User: How does a nanobody grip a site made of glycine-rich strands, scattered hydrophobic side chains and polar loops? The target is a transferrin-binding protein-like solute binding protein from Paracoccus sp.

Target: MACLFVAACGGGGGSSVTPVDPVAPSFNALMAESRAFYGTYAGDGKLSDNLTPQMPVAGNFNYQGTALLWTGDKINNTSLDTPDMDTVVAAGRLSATADIAGNSITGQITDFKSATGQPMVSGSVGVGGTISDNSYIGTPTGQLNIGINRYNVTGGSVIGHFVGDYARGTAGIVAGNLNEGAETFMMTYTGER

Starting nanobody: QVQLQESGGGLVQAGGSLRLSCAASGTFFIIISMGWYRQAPGKEREFVATIDSDGGTNYADSVKGRFTISRDNAKNTVYLQMNSLKPEDTAVYYCAVFVIEISLGYRVVQYWGQGTQVTVSS

Co-folded model of the target and the binder:
């Protein structure tokens, strides 16, 4: 739950998904939400310049946001700090929960919407890991269906960070293999609480 | 930058064994996984095996049970033990390393070795 009643959020962005929103986000809506996150947490710089300087000592934080998927040779032209928004294959929804005192964050990326001209994408990718200071590392899980192809996530890494004051945001990169390493994928995800 | 050095290829009789090695070197990267791919003449490069940083392994169906991938994390070296070799295993074998390059704002890059020839005679 990124926002509660009016007093709980900044209330300005049209890209936030709330519990009462009757319409699932489109690809364009997910992309707009992702761009808004970068505007807020990177501004004219990079996400890596805005890592949470002082982590909370405890708390259970729920993050909602988006994820971006690249496959094939498009992976070579994008990054977590400066994602290539023009070559995204599909966008998805991030939901994650951090247990700060327990040093863990667990999340899922689902509900993919493909860019125009790209194959349909569905599936679920597990993300998260063990928290150390303002960062976390883990192993991705799950499966991706891209067009007619069915892939298992069979290896790789999740590297994530908390960004902004008091871990208000999180962002990470997923880099992994599909179906015994025949293919590779990269995702980024961003979310705020 | 990552540089890869493969070794261990050669000519072997069907039913024989070979062990391939690949050492990764360089700076400013985090290795996500290491693996082996192969390319027979006139064919596309195909996946053989991968091992991730936690030791999880995956194999192509055509080599499962015959090939074993392993790694030495202290040396950033991956090995492929190839047993019960068949003529169909004849190919150039390429080491591949899937990394995140830190200096590029957490960018994913896949690096390839030069390849080593494996020839399995009938």
């Amino acid at each position: 739950m990124a926002c509660l009643f009016v007093a709980a959020c900044g209330g300005g962005g049209g890209s936030s998904v709330t519990p009462v929103d009757p319409v699932a986000p489109s690809f364009n809506a997910l992309m707009a939400e992702s761009r808004a996150f970068y505007g807020t947490y990177a501004g004219d710089g990079k996400l890596s310049d805005n890592l949470t300087p002082q982590m909370p000592v405890a708390g259970n934080f729920n993050y909602q946001g988006t994820a971006l998927l690249w496959t094939g040779d498009k992976i070579n032209n994008t990054s977590l700090d400066t994602p290539d928004m023009d070559t995204v294959v599909a966008a998805g929804r991030l939901s994650a929960t951090a247990d700060i005192a327990g040093n863990s964050i667990t999340g899922q990326i689902t509900d993919f919407k493909s860019a125009t001209g790209q194959p349909m994408v569905s599936g679920s990718v597990g993300v998260g890991g063990t928290i150390s200071d303002n960062s976390y590392i883990g192993t991705p899980t799950g499966q991706l269906n891209i067009g007619i192809n069915r892939y298992n996530v069979t290896g790789g890494s999740v590297i994530g960070h908390f960004v902004g004051d008091y871990a208000r945001g999180t962002a990470g990169i997923v880099a992994g293999n599909l179906n015994e390493g025949a293919e590779t994928f990269m995702m980024t995800y961003t979310g705020e609480r | 930058q990552v540089q890869l050095q493969e070794s261990g290829g050669g000519l072997v009789q069907a039913g024989g064994s070979l062990r391939l090695s690949c050492a990764a070197s360089g700076t400013f990267f985090i290795i996500i996984s290491m693996g082996w791919y192969r390319q027979a003449p006139g064919k596309e490069r195909e996946f053989v095996a991968t091992i991730d940083s936690d030791g999880g392994t995956n194999y192509a169906d055509s080599v499962k049970g015959r090939f074993t991938i392993s790694r030495d994390n202290a040396k950033n070296t991956v090995y492929l033990q190839m047993n019960s070799l068949k003529p169909e295993d004849t190919a150039v074998y390429y080491c591949a390393v899937f990394v995140i390059e830190i200096s590029l704002g957490y960018r994913v890059v896949q690096y390839w070795g030069q390849g080593t020839q494996v020839t399995v005679s009938s």

Model: It must cover nonpolar surface while satisfying the polar groups it buries. All binding effects here are estimated from computed structures, with no experimental test. Numbering runs sequentially along each chain, not by an antibody scheme.

User: The first trial changes the binder's CDR3 arginine 107 to leucine. The arginine hydrogen-bonds to the target's Asn76 and Thr78 backbone and lies against Thr78 and Ser79.

Model: Predicted binding is essentially unchanged, so arginine stays. Leucine keeps the packing without those bonds, while binder Gln110 gains one to Asn76. The arginine's bonds seem dispensable.

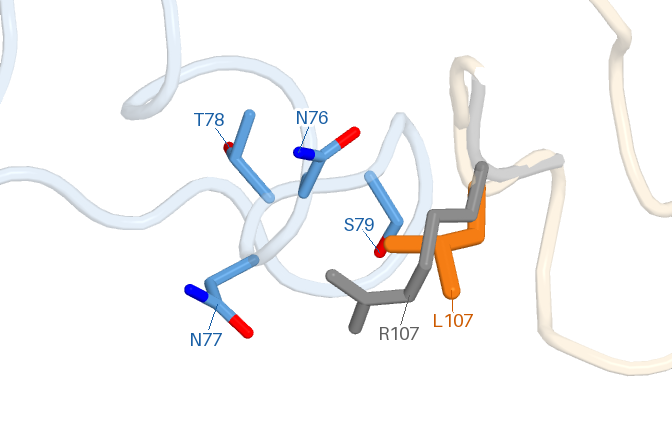
Arginine 107 to leucine near target Asn76, Thr78 and Ser79, with the old side chain gray, the new orange and the target blue. These views use one predicted model apiece and draw its polar contacts as dashes; the text goes by what most predictions agree on, which may be fewer bonds.

User: What about isoleucine 32 to leucine, threonine 50 to alanine and aspartate 54 to glutamate? Ile32, in CDR1, meets target Gly156 and Ser157; the CDR2 pair only graze the target.

Model: Predicted binding is much weaker. The model finds no reliable placement, leaving the cause unclear.

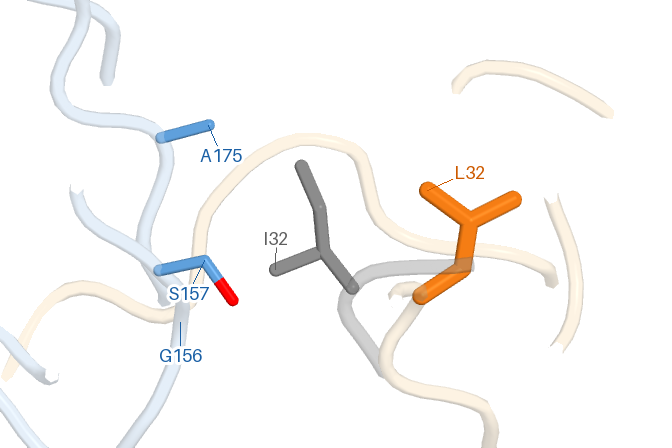
Isoleucine 32 to leucine, overlaid on the earlier pose, near target Gly156, Ser157 and Ala175.

User: And valine 108 to threonine? This CDR3 valine sits among target Ile75, Ile173, Ala175 and Met186.

Model: It is predicted to improve binding, and this becomes the working design. Threonine keeps the Met186 contact and hydrogen-bonds to Ile75's backbone. It probably succeeds by adding a hydroxyl while preserving valine's branched shape.

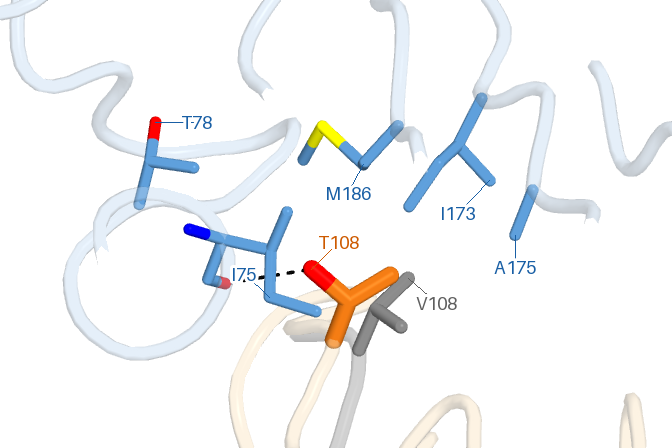
Valine 108 to threonine among target Ile75, Ile173, Ala175 and Met186.

User: Next come serine 33 to alanine, phenylalanine 98 to tyrosine and glycine 105 to valine. Ser33 hydrogen-bonds to target Asn177, Phe98 covers Ile75, Ala175, Gly176 and Thr184, and Gly105 pairs backbones with Leu80 and Asp81.

Model: Together they are predicted to impair binding severely, with no trustworthy pose. Losing the serine hydroxyl or crowding the other sites could be responsible.

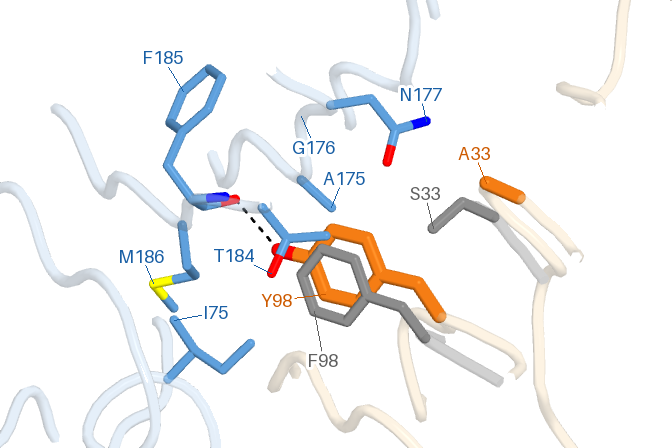
Phenylalanine 98 to tyrosine and serine 33 to alanine near target Ala175, Asn177 and Thr184.

User: Suppose phenylalanine 98 to tyrosine accompanies tyrosine 106 to arginine and threonine 108 to leucine? Tyr106 lies against target Leu80, Ile159, His161 and Ile173, hydrogen-bonding to His161 and Leu80's backbone.

Model: Predicted binding is far weaker, and the placement uncertain. A charge on that largely hydrophobic patch may be costly, and leucine lacks threonine's hydroxyl.

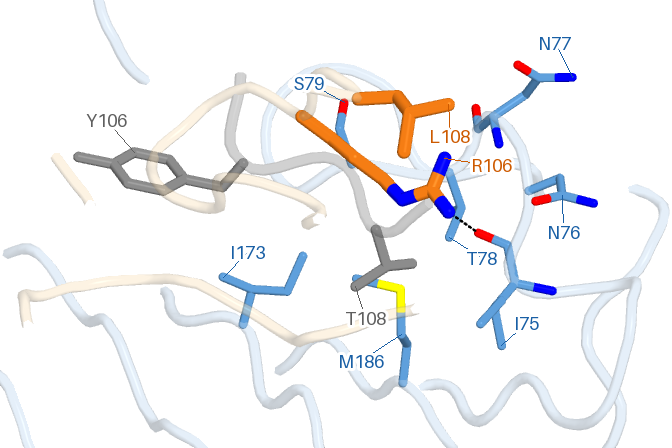
Tyrosine 106 to arginine and threonine 108 to leucine near target Ile75, Ile173 and Met186.

User: Take glycine 105 to serine alone, where the backbone pairs with target Leu80 and Asp81.

Model: Predicted binding holds level, and glycine is retained. The backbone bonds survive, suggesting room for a small side chain.

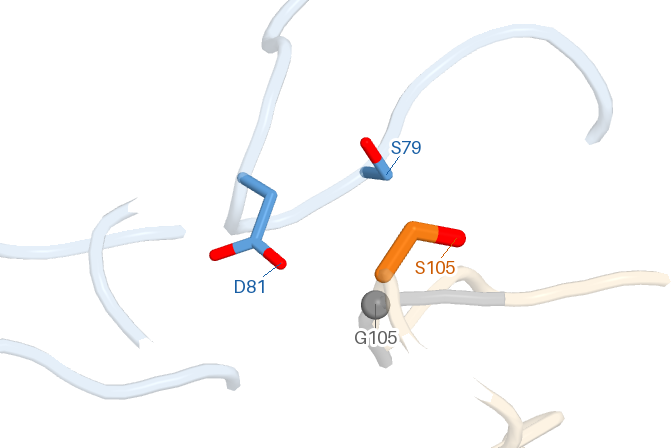
Glycine 105 to serine beside target Ser79 and Asp81.

User: How about glutamine 110 to arginine? Its backbone hydrogen-bonds to target Asn76.

Model: There is no appreciable predicted change, so glutamine stays. Arginine keeps that bond and adds one to Thr184, but binder Arg107 loses its bond to Asn76, perhaps offsetting the gain.

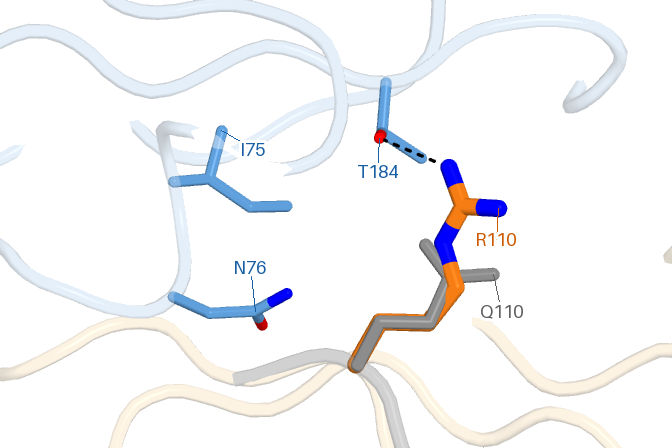
Glutamine 110 to arginine near target Asn76 and Thr184.

User: Now arginine 107 to asparagine, threonine 108 to serine and valine 109 to isoleucine. Arg107 bonds to target Asn76, Thr108 engages Ile75 and Met186, and Val109 brushes Asn76.

Model: Predicted binding is weaker. Asn107 loses the Asn76 bond, while Ser108 keeps threonine's partners. Since leucine is tolerated at 107, the missing methyl at 108 may matter, though it is not isolated.

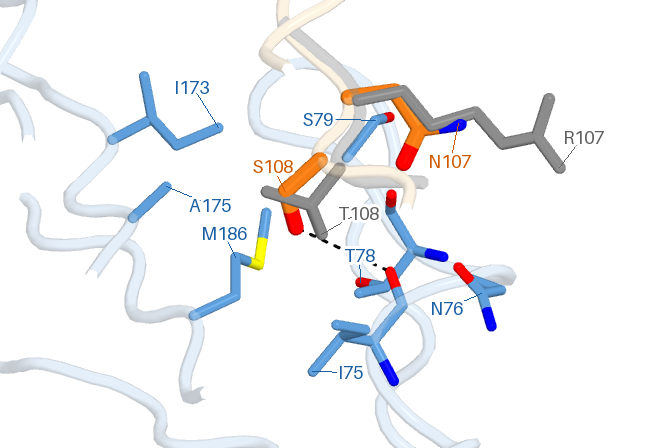
Threonine 108 to serine and arginine 107 to asparagine near target Ile75, Asn76 and Met186.

User: What of isoleucine 30 to valine, glycine 105 to leucine and valine 109 to leucine? Ile30 touches target Ile159, Gly105 pairs with the Leu80 loop, and Val109 skims Asn76.

Model: The combination is predicted to impair binding greatly. Val30 loses steady contact, Leu109 rests against Asn76, and Leu105 touches Asp81 without the backbone bonds. Bulk at 105 plausibly disrupts the pairing that serine preserves.

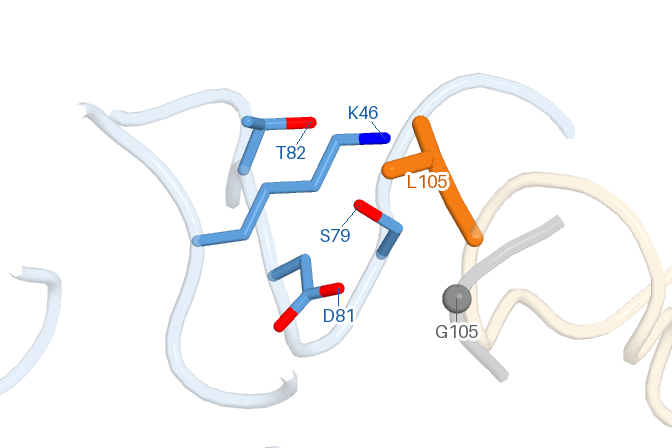
Glycine 105 to leucine near target Ser79, Asp81 and Thr82.

User: Consider tyrosine 106 to isoleucine, replacing the ring against target Leu80, Ile159, His161 and Ile173.

Model: This is predicted to impair binding. Isoleucine loses Ile159 and the His161 hydrogen bond, and neighboring Gly105 loses its backbone pairing. The ring probably both fills the patch and steadies CDR3.

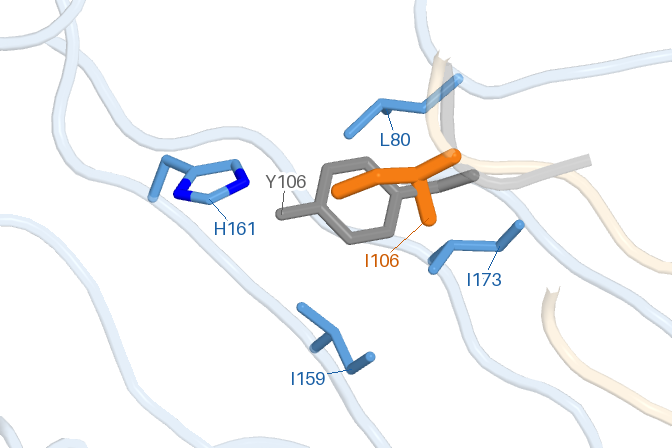
Tyrosine 106 to isoleucine among target Leu80, Ile159, His161 and Ile173.

User: Then isoleucine 32 to glutamine, threonine 50 to asparagine and aspartate 52 to threonine? Ile32 contacts target Ser157, Ala175 and Gly176; Thr50 grazes Gly181, and Asp52 grazes Thr154 and Gly155.

Model: Predicted binding is stronger, and all three enter the working design. Gln32 hydrogen-bonds to Ser157, Asn50 bonds to Gly181's backbone, and Thr52 meets Asn177. Neutral polar groups seem to suit this exposed backbone, though credit cannot be divided.

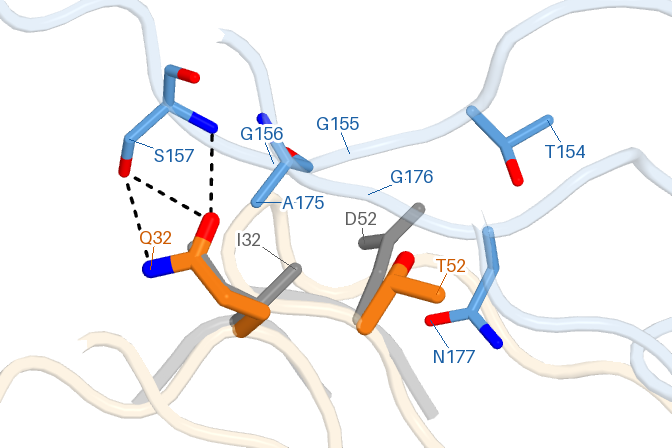
Isoleucine 32 to glutamine and aspartate 52 to threonine near target Gly155, Ser157 and Asn177.

User: What follows from serine 53 to proline, isoleucine 100 to alanine and glycine 105 to valine? Ser53 bonds to target Gly156's backbone, Ile100 covers Ile159 and Ala175, and Gly105 pairs with Leu80 and Asp81.

Model: Predicted binding is much weaker, without a dependable pose. A lost hydroxyl, reduced hydrophobic cover and crowding are all candidates.

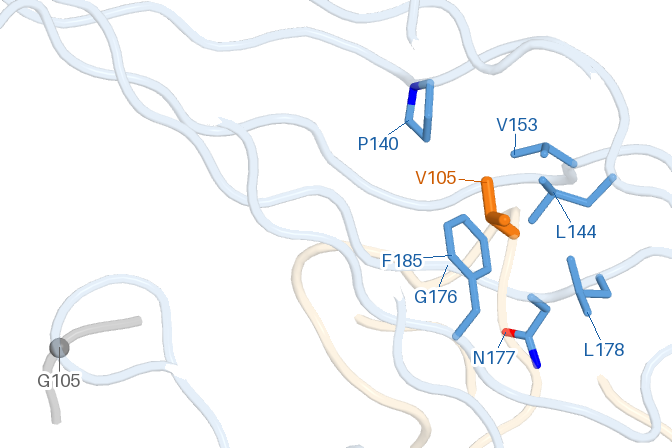
Glycine 105 to valine, overlaid on the earlier pose, near target Val153, Leu178 and Phe185.

User: And phenylalanine 98 to tyrosine by itself, over target Ile75, Ala175, Gly176 and Thr184?

Model: Predicted binding is weaker. Tyrosine gains a bond to Phe185's backbone but leaves Gly176, while binder Tyr37, Phe47 and Asn50 lose contacts at Gly181 and Ala182. Accommodating the hydroxyl apparently shifts the interface.

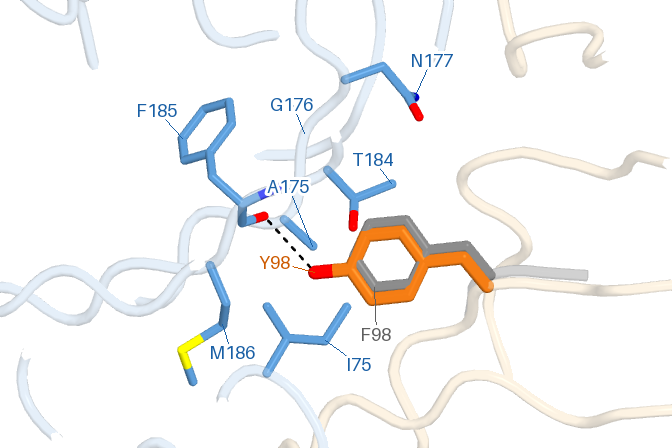
Phenylalanine 98 to tyrosine near target Gly176, Thr184 and Phe185.

User: At the same site, what about phenylalanine 98 to asparagine?

Model: That is predicted to impair binding sharply, and no convincing complex emerges. A small amide probably cannot replace the ring's broad nonpolar face.

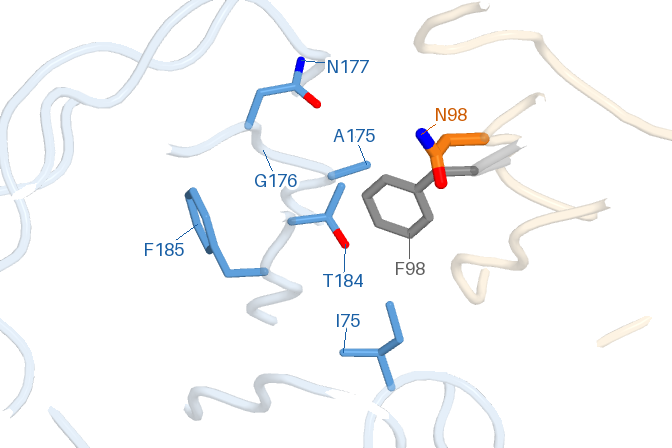
Phenylalanine 98 to asparagine near target Ile75, Ala175 and Thr184.

User: Try tyrosine 106 to arginine, arginine 107 to glutamine and threonine 108 to histidine. Tyr106 and Thr108 hold the target's Leu80 and Ile75 patches; Arg107 now makes only glancing contact.

Model: Predicted binding is far weaker, with the pose unresolved. Losing the ring at 106 or enlarging 108 could explain it.

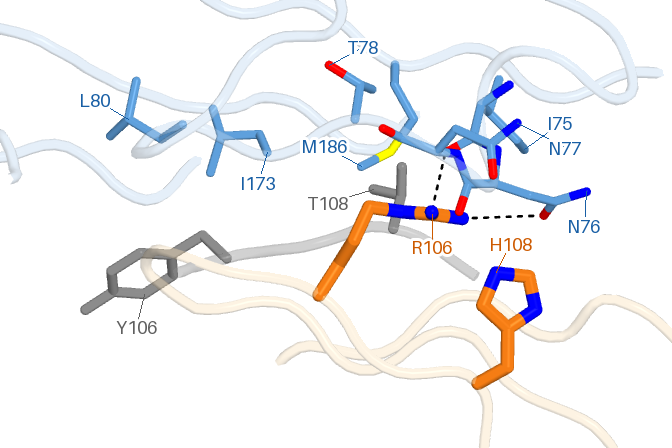
Tyrosine 106 to arginine and threonine 108 to histidine near target Ile75, Leu80 and Ile173.

User: How do serine 53 to aspartate, phenylalanine 98 to leucine and arginine 107 to tyrosine fare? Ser53 bonds to target Gly156, Phe98 covers the Ala175 patch, and Arg107 skims the Thr78 loop.

Model: They are predicted to impair binding heavily, leaving no credible placement. That fits a need for phenylalanine at 98, although the other substitutions may contribute.

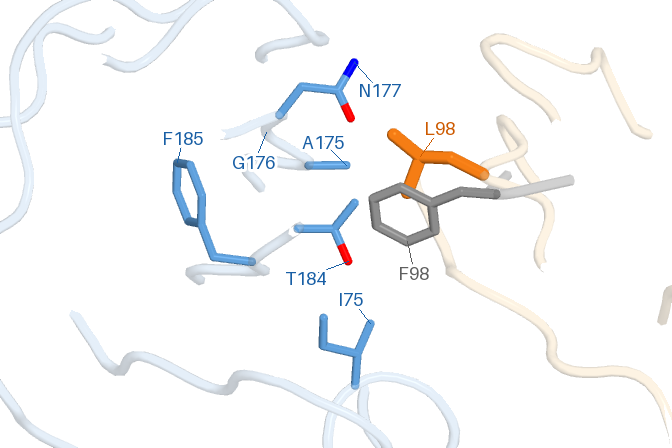
Phenylalanine 98 to leucine near target Ile75, Ala175 and Thr184.

User: What about glutamine 32 to isoleucine, tyrosine 59 to aspartate and leucine 104 to serine? Gln32 bonds to target Ser157, Tyr59 has no lasting contact, and Leu104 brushes Ser79.

Model: Predicted binding is stronger, making this the working design. Ile32 again contacts Ser157, Ala175 and Gly176, and binder Ile30 regains Ile159. Asp59 and Ser104 add no contacts, so their role is unexplained. Glutamine's bonds appear unnecessary.

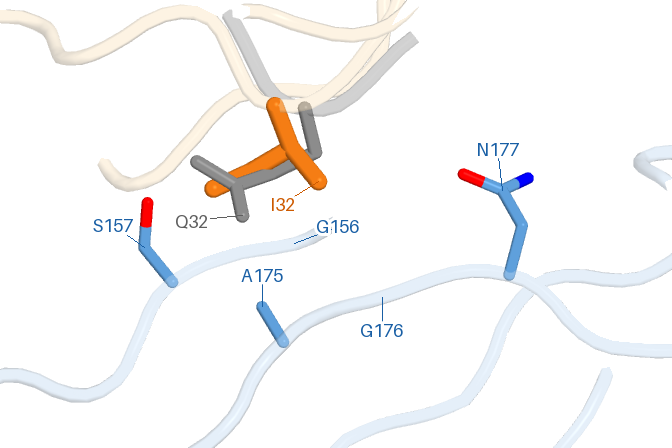
Glutamine 32 to isoleucine near target Ser157, Ala175 and Gly176.

User: And serine 33 to glycine, asparagine 50 to serine and tyrosine 106 to glutamate? These hydrogen-bond to target Asn177, Gly181 and His161, respectively.

Model: Predicted binding is much weaker, and the model cannot place the binder confidently. Those bonds are all at risk, and glutamate likely suits the hydrophobic patch poorly.

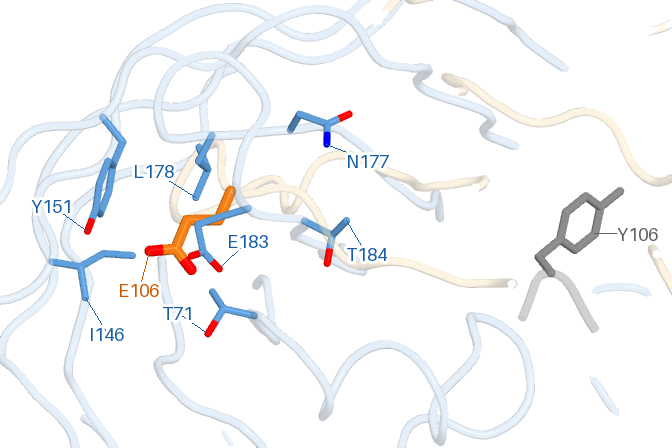
Tyrosine 106 to glutamate, overlaid on the earlier pose, near target Ile146, Tyr151 and Leu178.

User: Which design is best overall, and what does this target want?

Model: The best carries Asn50, Thr52, Asp59, Ser104 and Thr108. Its modeled interface is confident, and its predicted binding is far stronger than the start's.

Final nanobody: QVQLQESGGGLVQAGGSLRLSCAASGTFFIIISMGWYRQAPGKEREFVANITSDGGTNDADSVKGRFTISRDNAKNTVYLQMNSLKPEDTAVYYCAVFVIEISSGYRTVQYWGQGTQVTVSS

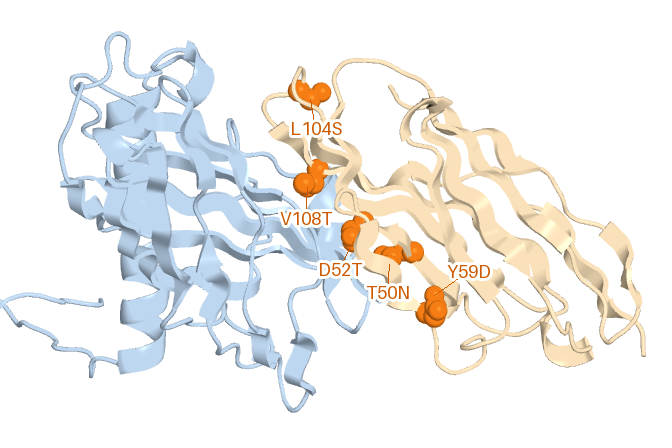
The final complex, with the target pale blue, the binder pale orange and side chains differing from the start as orange spheres.

The predictions favor a CDR3 with phenylalanine at 98 over target Ala175 and Gly176, tyrosine at 106 against Leu80, Ile159 and His161, and threonine at 108 bonding to Ile75's backbone. Position 105 should stay small, preserving backbone pairing, while 107 and 110 tolerate some change.

With less direct evidence, they favor binder isoleucines at 30, 32 and 100 across the target's strands, Ser33 bonding to Asn177, and neutral polar residues at 50 and 52 near Gly181 and Gly155. They disfavor polar replacements at 98, losing the ring at 106 and, judging from combinations, bulk at 105 or 108. An added hydrogen bond appears useful only when the surrounding fit survives.